Scientist: A lone arginine sits on a strand of this site, among hydrophobic and acidic residues. The target is a PrcB C-terminal domain-containing protein from Gammaproteobacteria, and the binder is a helical miniprotein of 64 residues.

Target: MKRTLVRSFITSAAMLLLAACSATGGPGEGEGVMVRQITQSAYCGLTGPGVAFVRSEADREALLDVSGQNMATDVVRKVDLSREALVMVTLGQKPTAGYSVGLQSALAQGESLVLDMRVNEPAPDMMVAQVITSPCAVLAVEPRGWQQIRVQGLAEQPLVRTFEN

Starting binder: GEESFSEREQRRFLERMFRYYLLYSPKGDEEAFERFVRLVRIFFGDNEEARRLIREFRRRRRRR

Modelled complex:
Amino acid sequence: MKRTLVRSFITSAAMLLLAACSATGGPGEGEGVMVRQITQSAYCGLTGPGVAFVRSEADREALLDVSGQNMATDVVRKVDLSREALVMVTLGQKPTAGYSVGLQSALAQGESLVLDMRVNEPAPDMMVAQVITSPCAVLAVEPRGWQQIRVQGLAEQPLVRTFEN
Amino acid sequence: GEESFSEREQRRFLERMFRYYLLYSPKGDEEAFERFVRLVRIFFGDNEEARRLIREFRRRRRRR
Repeated sequence: MKRTLVRSFITSAAMLLLAACSATGGPGEGEGVMVRQITQSAYCGLTGPGVAFVRSEADREALLDVSGQNMATDVVRKVDLSREALVMVTLGQKPTAGYSVGLQSALAQGESLVLDMRVNEPAPDMMVAQVITSPCAVLAVEPRGWQQIRVQGLAEQPLVRTFEN
Repeated sequence: GEESFSEREQRRFLERMFRYYLLYSPKGDEEAFERFVRLVRIFFGDNEEARRLIREFRRRRRRR
């Protein structure tokens, strides 16, 4: 009984210290944010890297009407835009099959949404189809008044989209 | 800063999409141009830079 109480007290104190450290963490520390990947495709029809932020049905339909895209449009249309927003992350054209992009993690950093994306590439010596592709991922995100979306993992430098306020 | 490289890639994307519009849209097709403008706003926002680029593309469209 004494040892159990001492362990509980020590655990509680350690938990408080970790919470305090988290609250006083350095720059770049952010808050958890609800972001989920809805779909991805190797053929999104978009010719360069980009970040789209979509909050209206008209903008959603414009993205889904891009020629040559084959994403799961029904899944994207089911998103309730009164409760969530869409983010599309595109890689642009790639020279072969074997490229893809997907969400790895996300956080809110002040008024910035930070998305860590993973790009999968074919191995240097792997045989892949020699066909031009245009990979993207579509995410559902909290519809906050973001001032910025910052996408990391596509290149050495982040891809940044800034909004007017 | 960190935004300069991403701005170049975003501008290249926008230029490629404009070239696609010019190649495949009939001269004077306002609806096709407005669809292009909507994609610009979706990917680049509705800010001073985007508005400046759209004005430039409208000028270039008229010269074709």

What is the evidence here?

Colleague: Every structure and outcome is computed, with designs judged at their modelled interface, and nothing is measured. The starting binder's first helix lies along the target's Leu46 to Pro49 loop. Its second reaches a strand, a helix and that arginine, Arg161.

Scientist: What does the swap Arg38Ala do?

Colleague: It ranks about level with the start, which remains the running best. Arg38, on the second helix, forms a salt bridge with the target's Asp59 and rests against Ala62. Alanine only grazes Ala62, so the bridge appears dispensable.

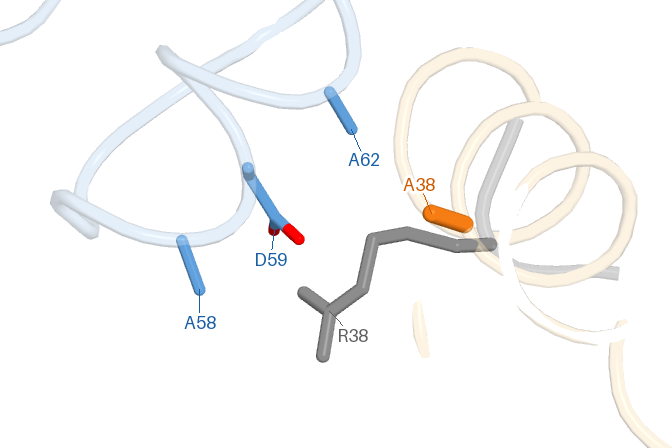
Arg38Ala beside the target's Ala58, Asp59 and Ala62, with the old side chain gray, the new one orange and target residues blue. Dashes in these pictures mark polar contacts in a single prediction; the discussion ignores those that don't recur across predictions.

Scientist: And Met17Ser, Ile42Tyr and Asn47Arg together?

Colleague: They rank far lower and are dropped. Binder Met17 brushed the target's Thr47, Ile42 packed against Ala52 and Asp59, and Asn47 touched Glu164. The variant has no reliable placement, and this round cannot say which swap is responsible.

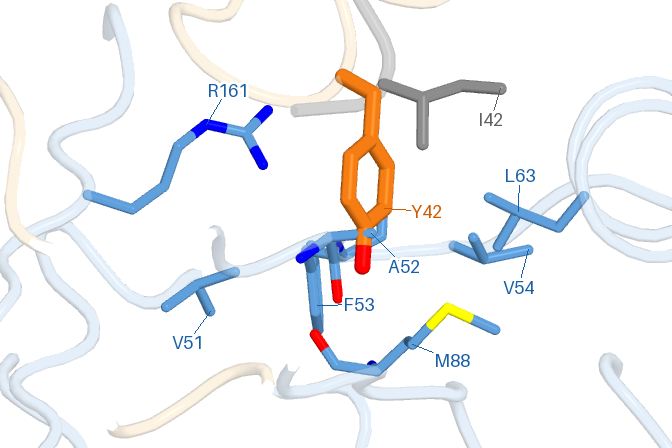
Ile42Tyr laid onto the earlier pose, near the target's Ala52, Phe53, Val54 and Arg161.

Scientist: What about Ile42Tyr alone?

Colleague: It is predicted to diminish binding sharply, again with no dependable pose, so the start stays. Binder residue 42 lies close enough for its backbone to hydrogen-bond with the target's Arg161. A tyrosine ring probably cannot fit in so tight a space.

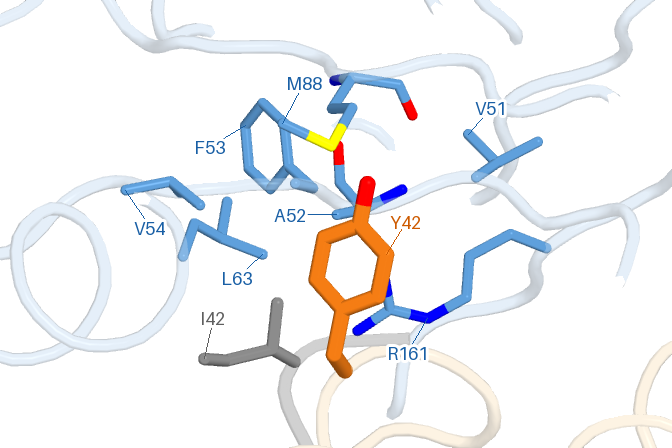
Ile42Tyr overlaid on the earlier pose, with the target's Ala52, Phe53, Val54 and Leu63.

Scientist: How do Glu2Met, Arg16Ser and Asn47Ser fare?

Colleague: The ranking hardly moves, and they are not kept. Binder residue 2 has no lasting contact either way. Arg16 gives up its hydrogen bond to the target's Thr47 backbone, and Ser47 only skims the target's Glu164. Neither original contact seems essential.

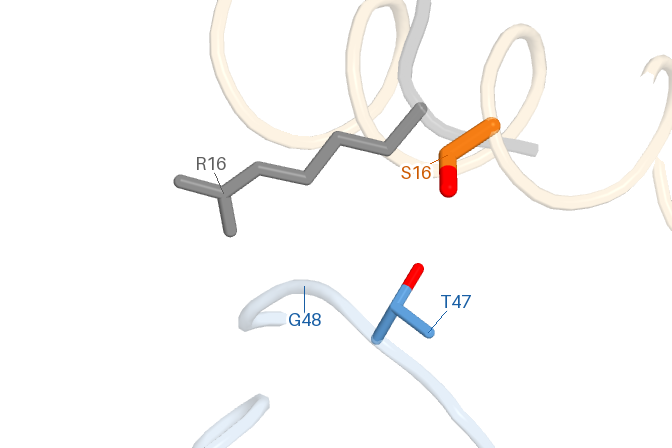
Arg16Ser beside the target's Thr47 and Gly48.

Scientist: And Asp46Glu?

Colleague: Predicted binding is essentially unchanged, so the start holds. This binder loop residue keeps its negative charge and loses only a marginal touch with the target's Glu164.

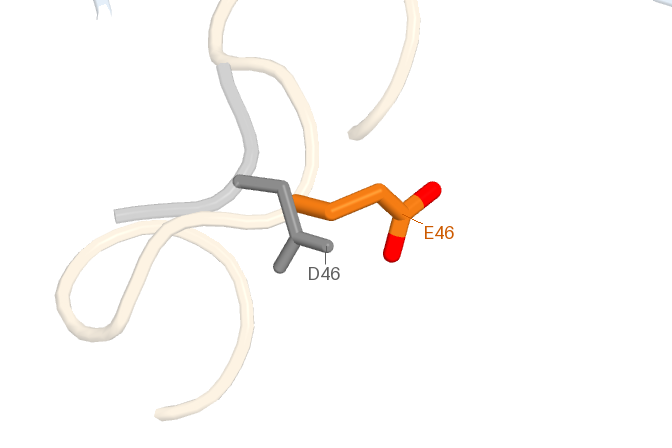
Asp46Glu, with no target residue near enough to draw.

Scientist: What comes of Phe5Leu, Tyr21Gln and Glu48Pro?

Colleague: The trio is predicted to boost binding greatly and becomes the running best. Yet none of the new residues holds a steady target contact. Phe5's packing on the target's Gln157 goes, as does Glu48's backbone bond to Glu164, and Tyr21 had no steady contact to lose.

The gains come on the second helix, where Arg35 forms a salt bridge with the target's Asp65, Leu39 reaches Leu63 and Ile42 reaches Val54. Proline often suits the start of a helix, as at binder position 48, and might help seat the fold, but no single swap can be credited.

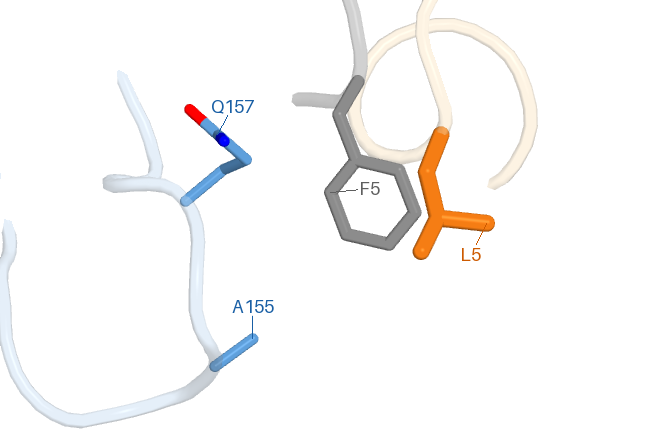
Phe5Leu near the target's Ala155 and Gln157.

Scientist: Building on that, what about Glu9Asp, Tyr20His and Leu39Phe?

Colleague: This set ranks lower and is discarded. Asp9 still meets the target's Pro49, but His20 loses the tyrosine's packing on Thr47. Phe39 keeps the target's Leu63 and Val66 and adds Leu46, while Ile42 gains a backbone bond with Phe53. With gains alongside the loss, the contacts leave the drop unexplained.

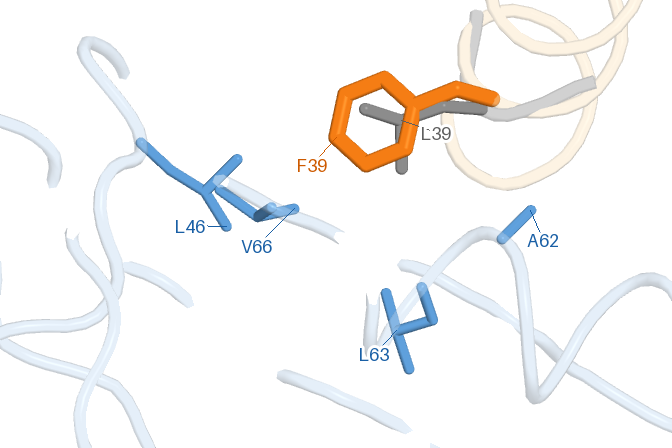
Leu39Phe among the target's Leu46, Ala62, Leu63 and Val66.

Scientist: And Glu9Asp with Phe13Leu and Arg38Ser?

Colleague: Predicted binding is greatly diminished, so the running best stands. Phe13 covered the target's loop from Leu46 to Pro49, whereas leucine makes no steady contact. The pose shifts, Asp9 leaves the target's Pro49, Gln10 leaves Leu159, and Ser38 lacks the bridge to Asp59. Losing that bridge was tolerated earlier, so suspicion falls on the first helix.

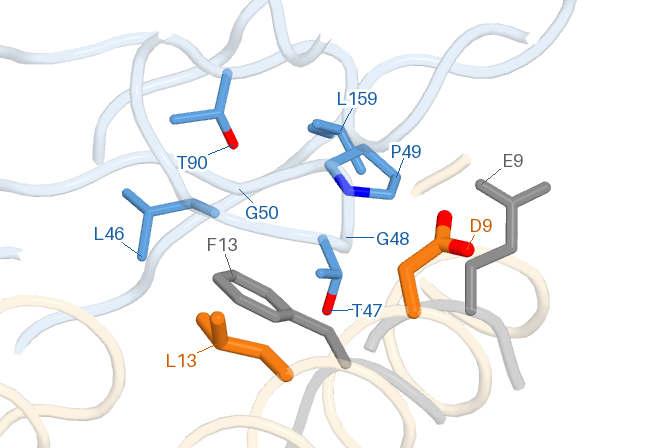
Phe13Leu and Glu9Asp by the target's Leu46 to Gly50 stretch and Leu159.

Scientist: What does Arg41His do?

Colleague: It ranks about the same and is left out. Either residue at this second-helix position only brushes the target's Arg161.

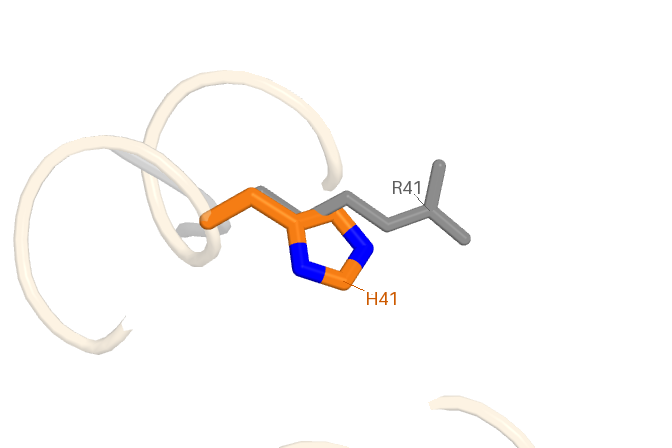
Arg41His, with no target residue within drawing range.

Scientist: And Glu2Met by itself?

Colleague: There is no appreciable change in rank, and it is not adopted. Neither side chain at this end of the binder settles against the target.

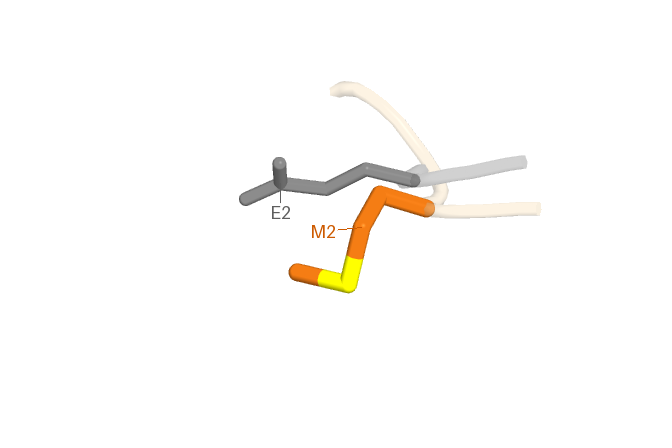
Glu2Met, with no target residue close enough to show.

Scientist: How about Phe13Tyr, Ile42Leu and Phe43Asn?

Colleague: They rank far lower, with no credible pose, and are set aside. Binder Phe43 had nestled among the target's Leu46, Gly50, Val51, Ala52, Leu63 and Thr90. A small, polar asparagine would suit that largely nonpolar surface poorly, though the added hydroxyl at 13 or the altered branching at 42 could also matter.

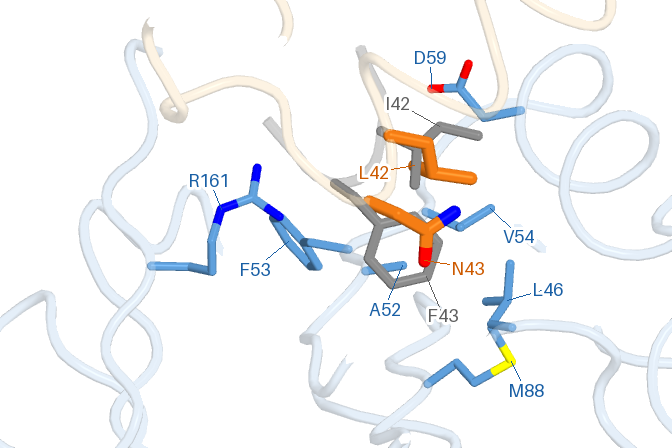
Ile42Leu and Phe43Asn near the target's Leu46, Ala52, Val54 and Met88.

Scientist: What happens with Phe13Leu, Arg35Lys and Phe44Arg?

Colleague: The combination is predicted to diminish binding and goes no further. Lys35 preserves the bridge to the target's Asp65, and residue 44 still just grazes Arg161. Leu13 again loses the target's loop, and the pose shifts despite new backbone bonds from Met17 to Thr47. The missing flat ring is the likeliest cause.

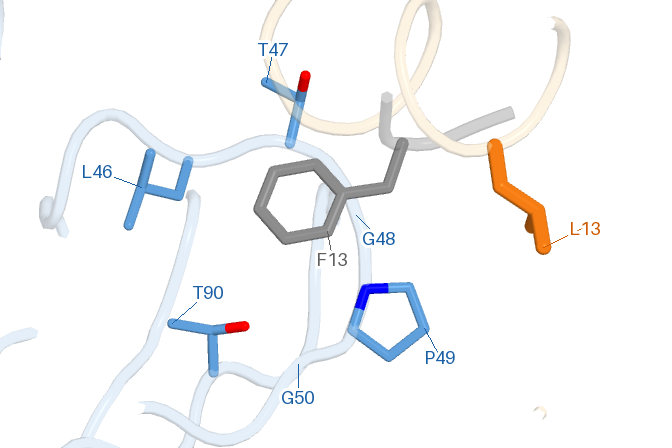
Phe13Leu beside the target's Leu46 to Gly50 stretch and Thr90.

Scientist: And Ile42Ala?

Colleague: It ranks higher and takes over as the running best. Alanine gives up packing on the target's Ala52, Val54 and Asp59, keeps the backbone bond to Arg161, and adds a backbone-to-backbone hydrogen bond with Phe53. Binder Arg38 and Phe43 also shed some packing. A small side chain plausibly lets the helix approach the target's strand, which would fit tyrosine's result too.

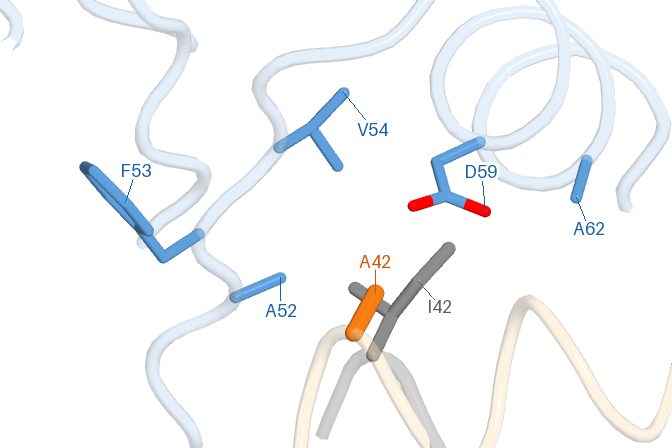
Ile42Ala near the target's Ala52, Phe53, Val54, Asp59 and Ala62.

Scientist: From there, what about Phe13Leu, Arg41Lys and Ala42Ser?

Colleague: A steep fall in predicted binding rules them out. Ser42 retains both backbone bonds, and Lys41's backbone bonds to the target's Arg161. Leu13, however, touches only the target's Pro49. The pose shifts, Gln10 loses Pro49 and Leu159, and Arg16 loses its bond to Thr47. Phe13Leu is implicated again, though never isolated.

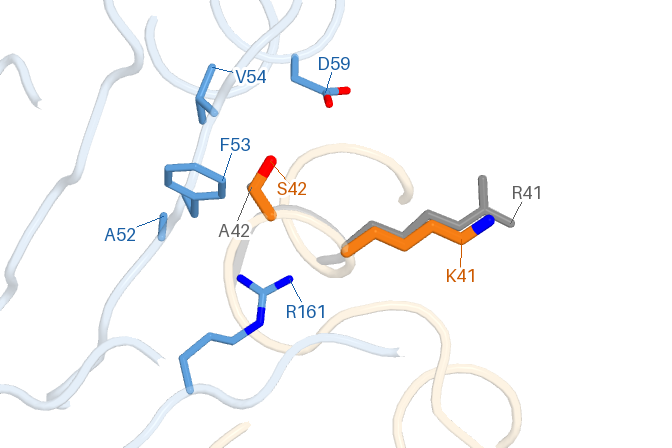
Ala42Ser and Arg41Lys near the target's Ala52, Phe53, Asp59 and Arg161.

Scientist: And Ser4Tyr, Arg16Tyr and Phe44Tyr?

Colleague: These rank much lower, leaving the running best in place. Ser4 only skimmed the target's Gln157, but Tyr4 packs on Gly50, Val51, Val160 and Arg161 and bonds to Val51's backbone. Tyr16 touches the target's Thr47 without the old hydrogen bond, and Tyr44 stays marginal. In the shifted pose, Gln10 and Phe13 both lose the target's Pro49, so the new contacts may come at the first helix's expense.

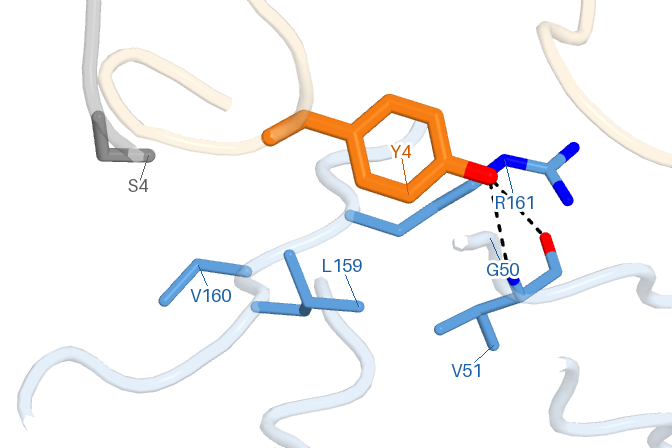
Ser4Tyr, with the old binder laid onto the new pose, by the target's Gly50, Val51, Val160 and Arg161.

Scientist: What does Arg16Ser do alone?

Colleague: It roughly ties with the running best and is not carried forward. Serine loses arginine's packing but makes its own hydrogen bond to the target's Thr47, so length and charge seem unnecessary here.

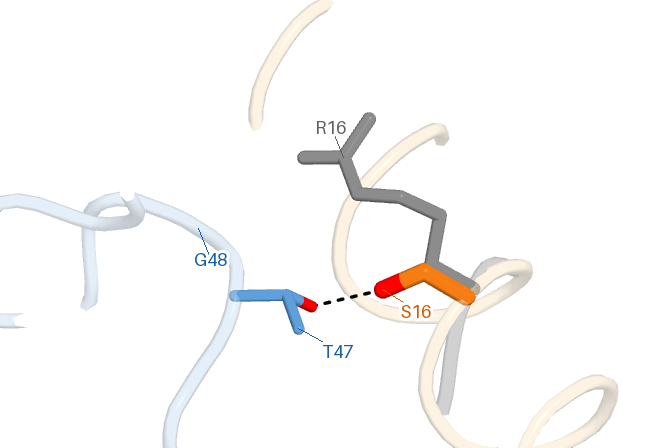
Arg16Ser next to the target's Thr47 and Gly48.

Scientist: And Ser4Asn, Phe43Thr and Asp46Asn?

Colleague: They are predicted to diminish binding severely, with no trustworthy pose, and are dropped. Ser4 had little contact, and neutralizing Asp46 should, if anything, ease repulsion from the target's Glu164. That points to Phe43Thr, since threonine can hardly replace a ring spanning the target's Leu46, Ala52 and Thr90, though this is an inference.

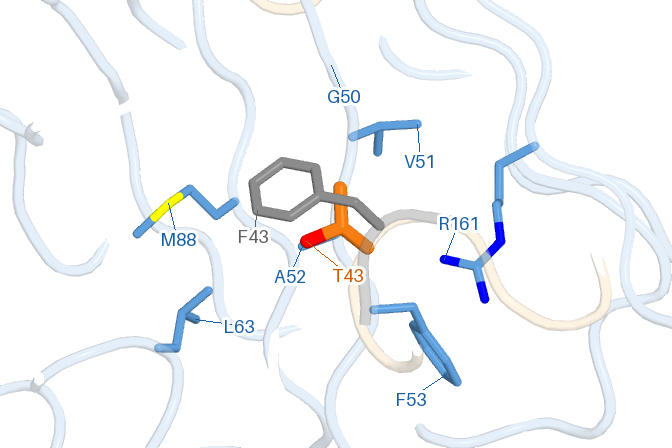
Phe43Thr laid onto the earlier pose, near the target's Gly50, Val51, Ala52, Leu63 and Met88.

Scientist: Which design comes out best overall?

Colleague: The one carrying Phe5Leu, Tyr21Gln, Ile42Ala and Glu48Pro. It ranks far higher than the start, and its interface is predicted with confidence.

Final binder: GEESLSEREQRRFLERMFRYQLLYSPKGDEEAFERFVRLVRAFFGDNPEARRLIREFRRRRRRR

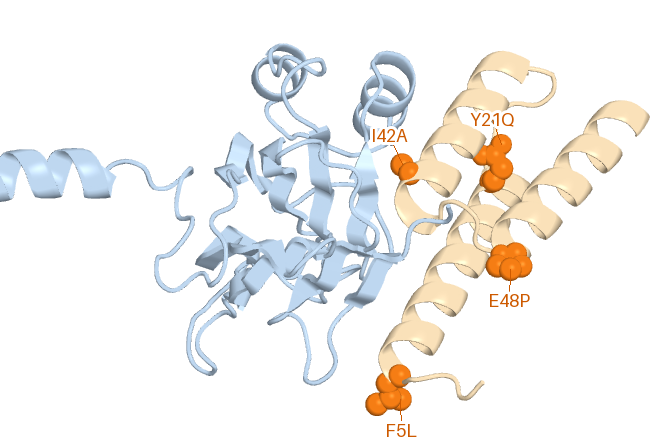
The final complex, with the target pale blue, the binder pale orange and side chains differing from the start as orange spheres.

Scientist: So what does this target want from a binder?

Colleague: The predictions favor two phenylalanines: Phe13 across the target's Leu46 to Gly50 loop, and Phe43 against Leu46, Val51, Ala52 and Thr90. Every variant replacing either ranks lower, though always with other swaps present. Position 42 does best as alanine, its backbone bonding to the target's Phe53 and Arg161.

Around that core, the favored design has Leu39 on the target's Leu63 and Val66, Gln10 on Pro49 and Leu159, Tyr20 on Thr47, and a positive residue at 35 facing Asp65. Leu5, Gln21 and Pro48 are favored as a set, while binder positions 2, 16, 38, 41 and 46 each tolerate some change. The predictions argue against bulk at 42, leucine at 13, small polar residues at 43, and extra contacts that come with a displaced first helix.